The target is an HS1-like stress-response A/B barrel domain-containing protein from Asparagales, and the sequence shown may be just one domain of it.

Target sequence: MEEVPKSVGAYRHIILAKMKDDVEPEEFEQIMKAFANLPTLIPQIKSLHWGRDESVKNKTQGFTHIVEVTFDSHEDIAIYYDHPAHIKFAWELFPVVEDYLVINYKPTTSVEIPQKNNNNNSSS

The binder is a nanobody of 116 residues, with three variable loops, CDR1 to CDR3, on a supporting framework.

Starting sequence: EVQLVESGGGLVQAGGSLGLSCSASGLTLSTVVSGWYRQAPGKQREFVARITISGSTFYADTVKGRFTISRDNAKNTVYLQMNSLKPEDTAVYYCSSYGRDRKEYWGQGTLVTVSS

Predicted complex (target, then binder):
Amino acid sequence: MEEVPKSVGAYRHIILAKMKDDVEPEEFEQIMKAFANLPTLIPQIKSLHWGRDESVKNKTQGFTHIVEVTFDSHEDIAIYYDHPAHIKFAWELFPVVEDYLVINYKPTTSVEIPQKNNNNNSSS
Amino acid sequence: EVQLVESGGGLVQAGGSLGLSCSASGLTLSTVVSGWYRQAPGKQREFVARITISGSTFYADTVKGRFTISRDNAKNTVYLQMNSLKPEDTAVYYCSSYGRDRKEYWGQGTLVTVSS
């Protein structure tokens, strides 16, 4: 049985966001800076990544941004949700978001990668 | 039971100034983002100004340098100071705030008419 790396966090909190058309670029940049600062305020956050969709295909359903936050446990997600810094950030974000989708999941470790013939002891 | 009530609209000559107020009940404005929008006859509602929880302000290009949004947390009121008014600023002005129930609330509007 293979252990999950401790530095990654076991739980994933994924947000897809569709931004309103009337959001000025400087307003969006300020929001993203506040988001990027949350790990300094909320120790339960183990990693935080965000990015913009780089496709031009209509297959994104208009979602333009993705955010990934990782935690060690479901309880840590609850602490994050109730943390004053997260609450302040969330309420500055909601007015400029047209729609969003939230997925929480724990990565599975049930998919095994077959061991290739790097084993010098097999043999003849 | 969230109510936003605008006041301060009226008739003003071009080049003049006018201050709008938006009083809130059922919603604490220091904890939410608020803004002003306007709608001229026959046109779609357009963004004018927004003030964030932290107090940062943002404006549509058409009003930058002439309009100022502000908030008085003690009075639970958002303001729009409008200077150097032009006839094209004639519109019904609406206050908006994003509530904790994830709904955008709107006042009933106040008419501003700018005469040449």

Residues are numbered sequentially along each chain, not by an antibody scheme. All structures and binding changes here are computed from predicted interfaces, and none is measured.

The target's site includes a largely acidic stretch (Asp22, Glu24, Glu26, Glu27), with Lys20 and Gln30 at either end. Beside it lie helical Trp91, Glu92 and Phe94, followed by Pro95 and Val96 in a loop. Each mutant is compared with the current lead, initially the starting design.

Binder Ile53, in CDR2, rests against the target's Trp91 and Glu92. If we swap in I53W, is the binder predicted to hold on any differently?

Result: Yes, its predicted hold weakens, and the substitution is dropped. No reliable bound arrangement emerges. The large ring may be hard to accommodate with the rest of the binder as it stands.

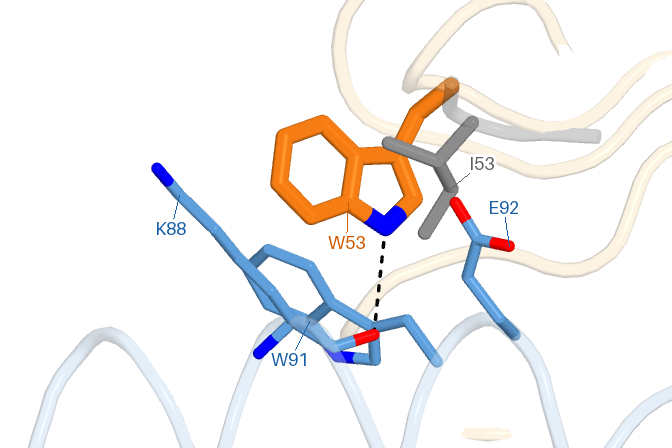
I53W near target Lys88, Trp91 and Glu92, with the old side chain gray, the new one orange and the target's residues blue. Dashes in these pictures mark polar contacts in a single prediction; only those that persist from model to model count as bonds in the text.

Binder Gly99, in CDR3, only grazes the target's Trp91. True or false: with G99L, predicted binding falls below that of the current lead?

Result: True, so the starting design stays. The mutant cannot be placed with confidence. Glycine allows backbone shapes that other residues resist, and this loop may need one.

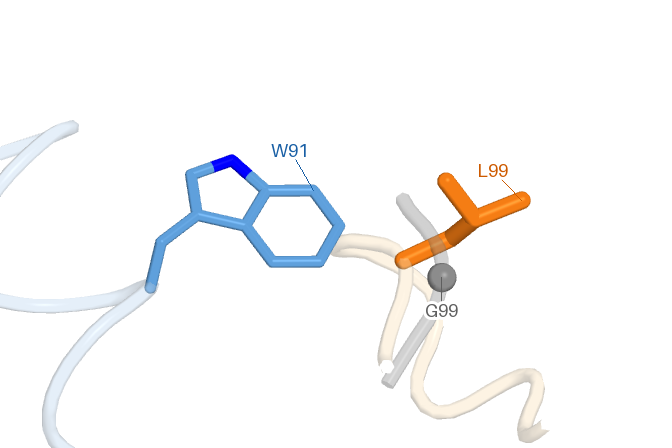
G99L beside target Trp91.

In CDR3, binder Tyr98 lies against the target's Trp91, Phe94 and Pro95, and binder Arg100 against Trp91. How does predicted binding shift, if at all, with Y98V/R100V?

Result: It shifts upward, making this the current lead. Val98 keeps only Pro95, while Val100 covers the target's Ala90, Trp91 and Phe94. Binder Thr31 now reaches Trp91, and binder Arg102 trades Trp91 and a hydrogen bond to target Tyr100 for Val97 and the backbone of Glu98. Compact, nonpolar side chains may fit this hydrophobic patch better, though both substitutions share the credit.

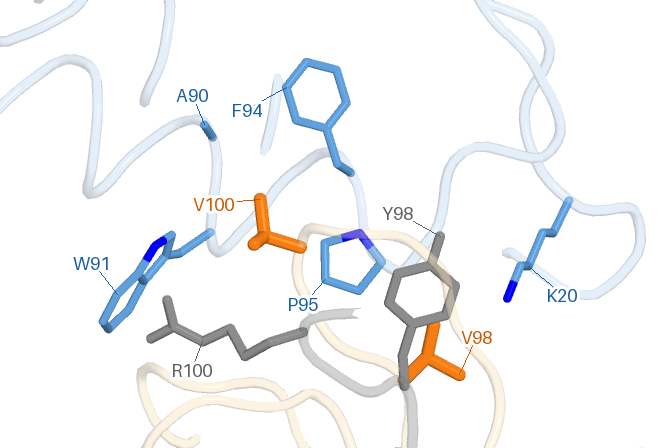
Y98V/R100V, with the old binder laid onto the new pose, near target Lys20, Ala90, Trp91, Phe94 and Pro95.

In CDR2, binder Arg50 forms salt bridges with the target's Asp22 and Glu27 and leans on Val96, while Ser56 has no lasting contact. Does R50Y/S56G improve or worsen predicted binding?

Result: It worsens it greatly, and the pair is discarded. No dependable complex is modelled. The likelier cause is that neutral tyrosine cannot replace arginine's positive charge between two acidic residues.

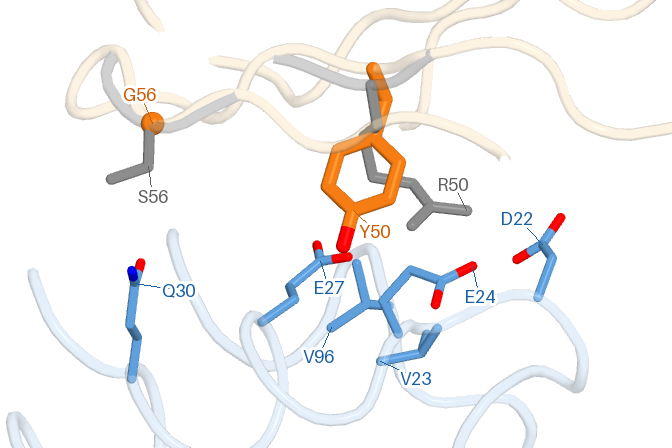
R50Y/S56G laid onto the earlier design's pose, near target Asp22, Glu24, Glu27, Gln30 and Val96.

In the current lead, binder Ile53 touches only the target's Trp91. Would I53F be a predicted gain or loss?

Result: A predicted gain, and it is carried forward. Phe53 keeps Trp91 and adds the target's Lys88, while binder Thr52 settles against Glu92. A flat ring probably covers more of this helix than isoleucine can.

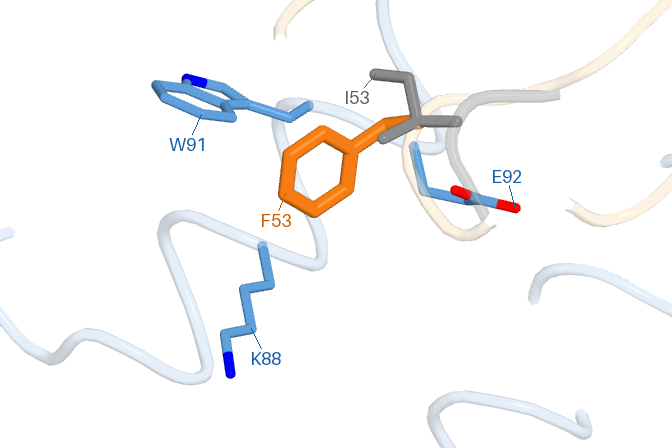
I53F near target Lys88, Trp91 and Glu92.

Binder Val33, in CDR1, sits on the target's Pro95, and binder Thr52, in CDR2, touches and hydrogen-bonds to Glu92. With V33T/T52S, does the modelled grip change?

Result: Yes, the modelled grip improves, giving a new lead. Thr33 keeps Pro95 and Ser52 keeps the hydrogen bond. Binder Phe53 gains contact with Glu92, although Ser54 loses its backbone bond to it. Trimming a methyl group at 52 may let CDR2 settle closer, but neither substitution is tested alone.

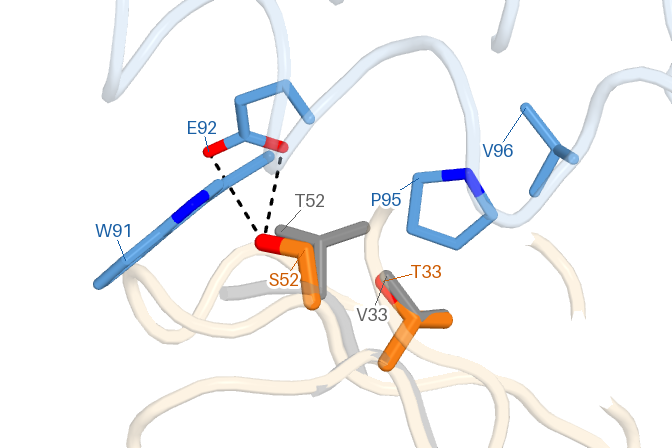
V33T/T52S near target Trp91, Glu92, Pro95 and Val96.

Binder Gly99 brushes the target's Phe94 and Pro95. Binder Arg102 lies along target Phe94, Val97 and Tyr100 and hydrogen-bonds to the backbone of Glu98. True or false: G99E/R102I is expected to bind less well than the current lead?

Result: True, predicted binding is far weaker, and the lead stands. Binder Glu99 hardly reaches Pro95, and Ile102 retains only Phe94. Losing arginine's reach and adding negative charge near an acidic target strand could both contribute, as could losing the glycine.

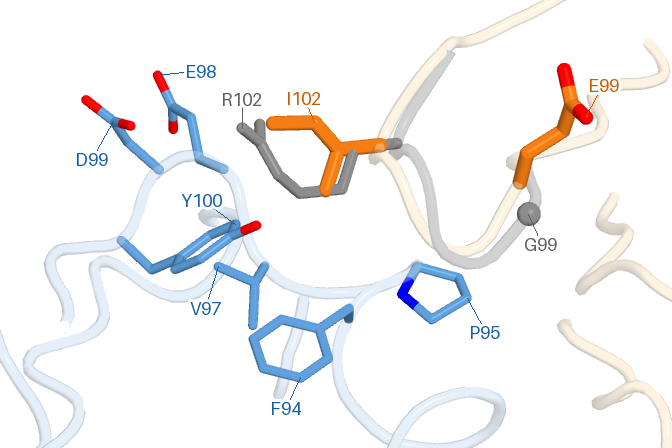
G99E/R102I near target Phe94, Pro95, Val97, Glu98, Asp99 and Tyr100.

Binder Phe53 covers the target's Lys88, Trp91 and Glu92. Binder Phe58, also in CDR2, meets Glu27 and Gln30, and Val98 meets Pro95. Which way, if either, does F53L/F58D/V98T move predicted binding?

Result: Sharply downward in the prediction, so none is kept. The binder finds no convincing position. Two aromatic rings disappear, and an aspartate beside the target's glutamates would probably be repelled, but the three effects cannot be separated.

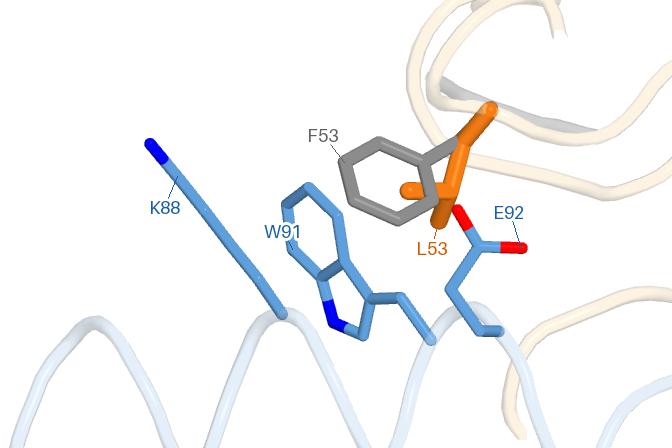
F53L, with the mutant laid onto the earlier design's pose, near target Lys88, Trp91 and Glu92.

Binder Thr31, in CDR1, touches the target's Trp91, and Ser54, in CDR2, hydrogen-bonds to Glu92. Can you tell whether T31F/S54Q improves or worsens predicted binding?

Result: Neither; it looks neutral in the model, and the lead is unchanged. Phe31 still meets Trp91, and Gln54 reaches the target's Phe35 while keeping a backbone bond to Glu92. However, binder Arg50 no longer packs against Glu27, nor Phe53 against Glu92, so gains and losses may cancel.

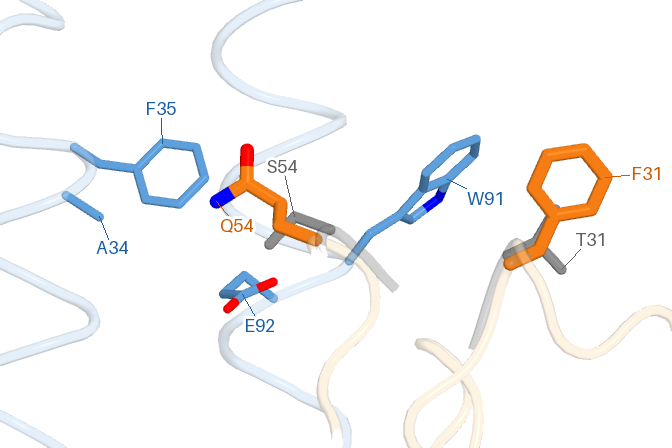
T31F/S54Q near target Ala34, Phe35, Trp91 and Glu92.

Binder Thr31 and Phe53 both touch the target's Trp91, with Phe53 also on Lys88 and Glu92, while Arg50 pairs with Asp22 and Glu27. Would T31S/R50G/F53L be a gain or a loss in predicted binding?

Result: A large predicted loss, and the mutant is set aside. Its placement is uncertain. All three side chains shrink, and removing Arg50's salt bridges is a plausible main cause.

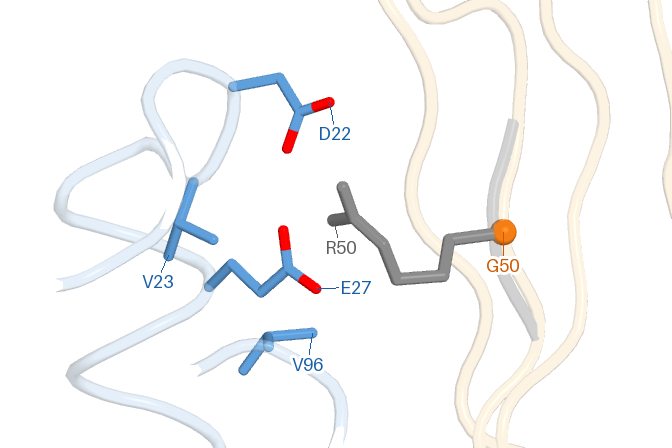
R50G, with the mutant laid onto the earlier design's pose, near target Asp22, Val23, Glu27 and Val96.

Binder Phe53 lies on the target's Lys88, Trp91 and Glu92, Ser56 has no stable partner, and Glu104, in CDR3, forms a salt bridge with Lys20. If we swap in F53W/S56G/E104S, does the predicted hold differ?

Result: Yes, it is predicted to hold on better and becomes the current lead. Trp53 keeps all three neighbours, adds the target's Phe35, and hydrogen-bonds to Glu92 and the backbone of Lys88. Gly56 just skims Gln30, and Ser104 gives up the salt bridge. Binder Thr57 gains a backbone bond to Gln30, while Phe58 leaves Gln30 and picks up Glu24 and Glu26.

Tryptophan offers both a broad ring and a hydrogen-bond donor, which may explain the gain, though its share is not isolated. The same residue fared worse in the starting design, so its value seems to depend on the surrounding substitutions.

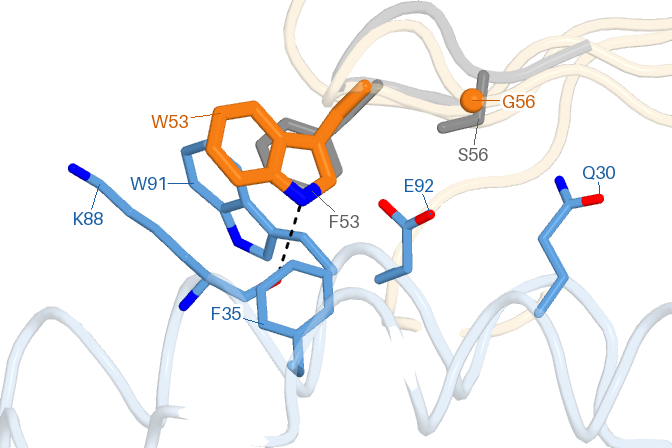
F53W/S56G near target Gln30, Phe35, Lys88, Trp91 and Glu92.

Binder Thr33 rests on the target's Pro95. Binder Arg50 bridges Asp22 and Glu27, bonds to the backbone of Asp22 and touches Val96. True or false: T33I/R50I lowers predicted binding?

Result: True, the predicted drop is large, and both are rejected. No trustworthy arrangement appears. Isoleucine cannot make salt bridges at 50 and adds bulk at 33, so either could be responsible.

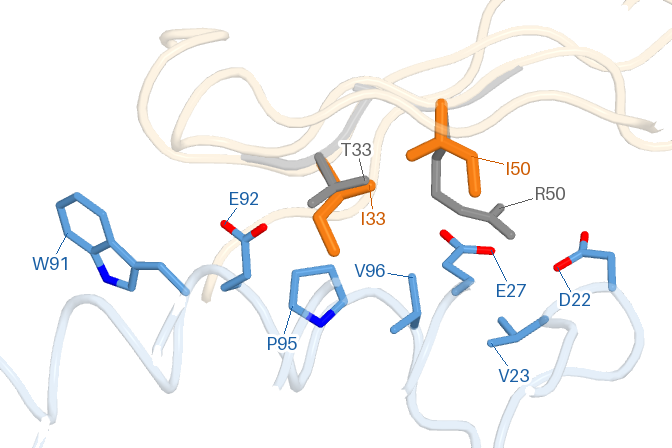
T33I/R50I laid onto the earlier design's pose, near target Asp22, Glu27, Trp91, Pro95 and Val96.

Now binder Thr33, on the target's Pro95, changes alone. How does predicted binding shift with T33I?

Result: It shifts far downward, and Thr33 stays. The model again cannot settle on a complex, even with Arg50 intact. Since both valine and threonine have worked here, the likelier problem is isoleucine's size, not the lost hydroxyl.

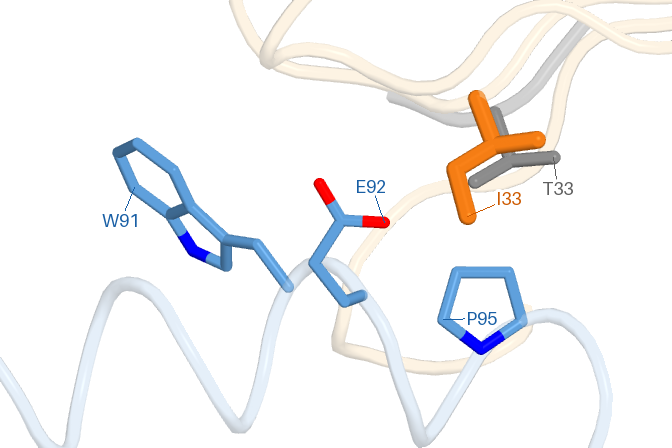
T33I near target Trp91, Glu92 and Pro95.

The lead still has Thr33 on the target's Pro95 and Arg50 on Asp22, Glu27 and Val96. Does T33L/R50K help or harm predicted binding?

Result: It harms it badly in the prediction, and neither is kept. Leu33 still touches Pro95, and Lys50 preserves the salt bridges and backbone bond but loses Val96. Binder Thr57 loses Gln30, and Phe58 loses Glu24 and Glu26. Keeping the charge does not rescue this pair, perhaps because leucine pushes the surfaces apart.

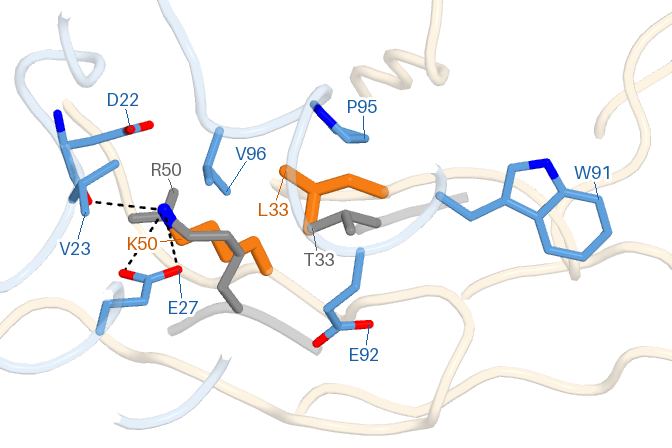
T33L/R50K near target Asp22, Glu27, Trp91, Pro95 and Val96.

Binder Ser52 hydrogen-bonds to the target's Glu92. Would S52K be a predicted gain or loss?

Result: A large predicted loss, so serine remains. Lys52 does form a salt bridge with the target's Glu27, and it touches Glu92 and bonds to its backbone. Binder Phe58 regains Gln30 but loses Glu24, Trp53 loses Phe35, and Thr57 loses Gln30. The long side chain apparently displaces CDR2 at a cost the new salt bridge cannot repay.

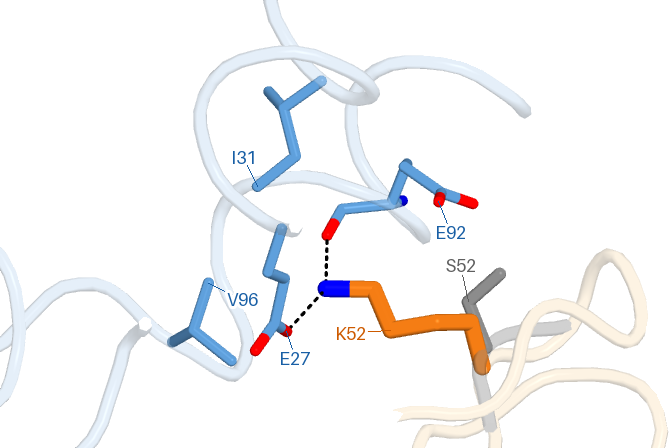
S52K near target Glu27, Ile31, Glu92 and Val96.

Binder Trp53 spans the target's Phe35, Lys88, Trp91 and Glu92, Phe58 lies along Glu24, Glu26 and Glu27, and Gly99 grazes Pro95. Does W53Y/F58N/G99I alter the modelled grip?

Result: Yes, the modelled grip is much weaker, and the lead is retained. No clear bound position is found. Shrinking two broad contacts and restricting the CDR3 backbone could each hurt.

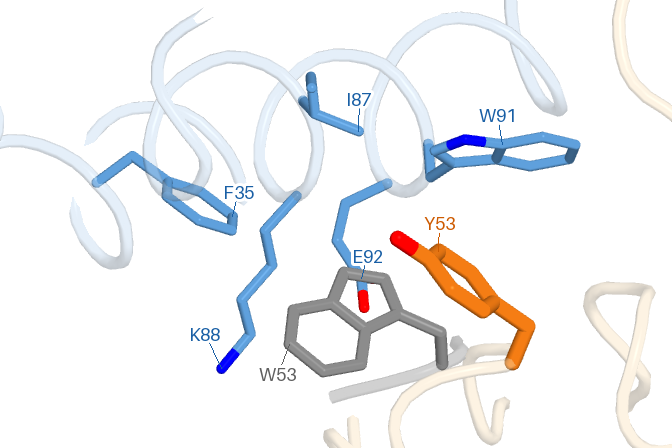
W53Y near target Phe35, Ile87, Lys88, Trp91 and Glu92.

Binder Val98 touches the target's Pro95. True or false: V98Y, which restores the starting residue, is predicted to bind less well than the current lead?

Result: True, and by a wide predicted margin, so valine stays. Tyr98 meets Pro95 and the target's Lys20, and binder Arg102 gains a salt bridge with target Asp99. Yet Arg102 loses Phe94, Trp53 loses Phe35, and Phe58 loses Glu24. The ring probably shifts the whole binder, and this single substitution supports a compact residue at 98.

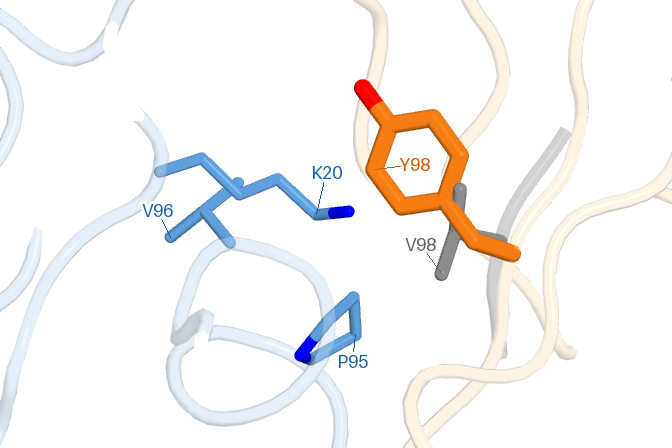
V98Y near target Lys20, Pro95 and Val96.

Binder Thr33 sits on the target's Pro95, and Thr57, in CDR2, makes a backbone hydrogen bond to Gln30. What happens to predicted binding with T33L/T57L?

Result: It falls steeply, and the pair is dropped. Leu33 keeps Pro95, but Leu57 has no consistent partner. Binder Trp53 loses Phe35, and Phe58 loses Glu24 and Glu26. The resemblance to T33L/R50K points to crowding at 33, although leucine is never tested there alone.

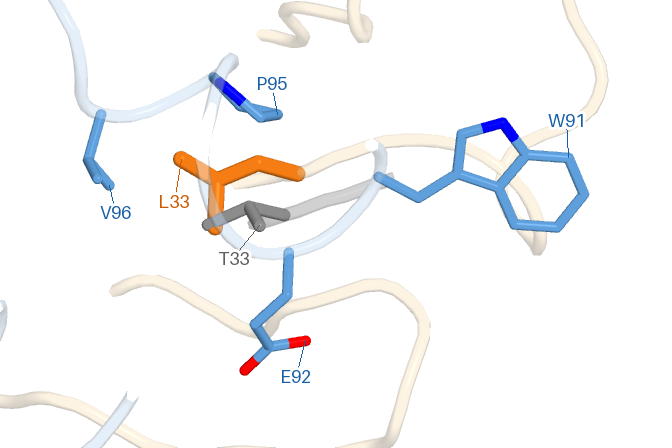
T33L near target Trp91, Glu92, Pro95 and Val96.

The best design overall carries V33T/T52S/I53W/S56G/Y98V/R100V/E104S. It is predicted to bind far better than the starting design, and its interface is modelled with confidence.

Final sequence: EVQLVESGGGLVQAGGSLGLSCSASGLTLSTVTSGWYRQAPGKQREFVARISWSGGTFYADTVKGRFTISRDNAKNTVYLQMNSLKPEDTAVYYCSSVGVDRKSYWGQGTLVTVSS

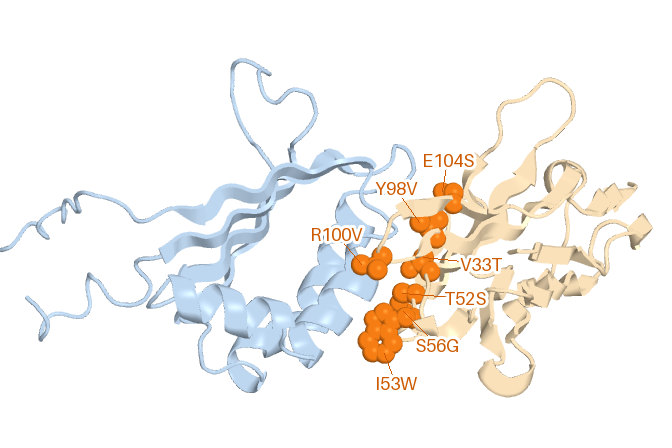
The final complex, with the target pale blue, the binder pale orange and side chains that differ from the start as orange spheres.

Against the target's acidic stretch, the predictions favor arginine at binder position 50, pairing with Asp22 and Glu27. Aromatic Phe58 lies along the glutamates, and framework Tyr37 and Phe47 also meet Asp22. Every replacement at 50 or 58 fares far worse, though always alongside other substitutions.

Over the target's Lys88, Trp91 and Glu92, they favor an aromatic residue at binder position 53, with tryptophan suiting the final context, flanked by serines at 52 and 54 that hydrogen-bond to Glu92. Around target Phe94 and Pro95, they favor compact binder residues, Thr33, Val98 and Val100, with Gly99 retained and Arg102 reaching toward target Val97 and Tyr100.

The predictions argue against extra bulk at binder positions 33, 52, 98 and 99, and probably against new negative charge near the target's acidic residues. They do not reward an added salt bridge when it comes at the expense of the fit around it.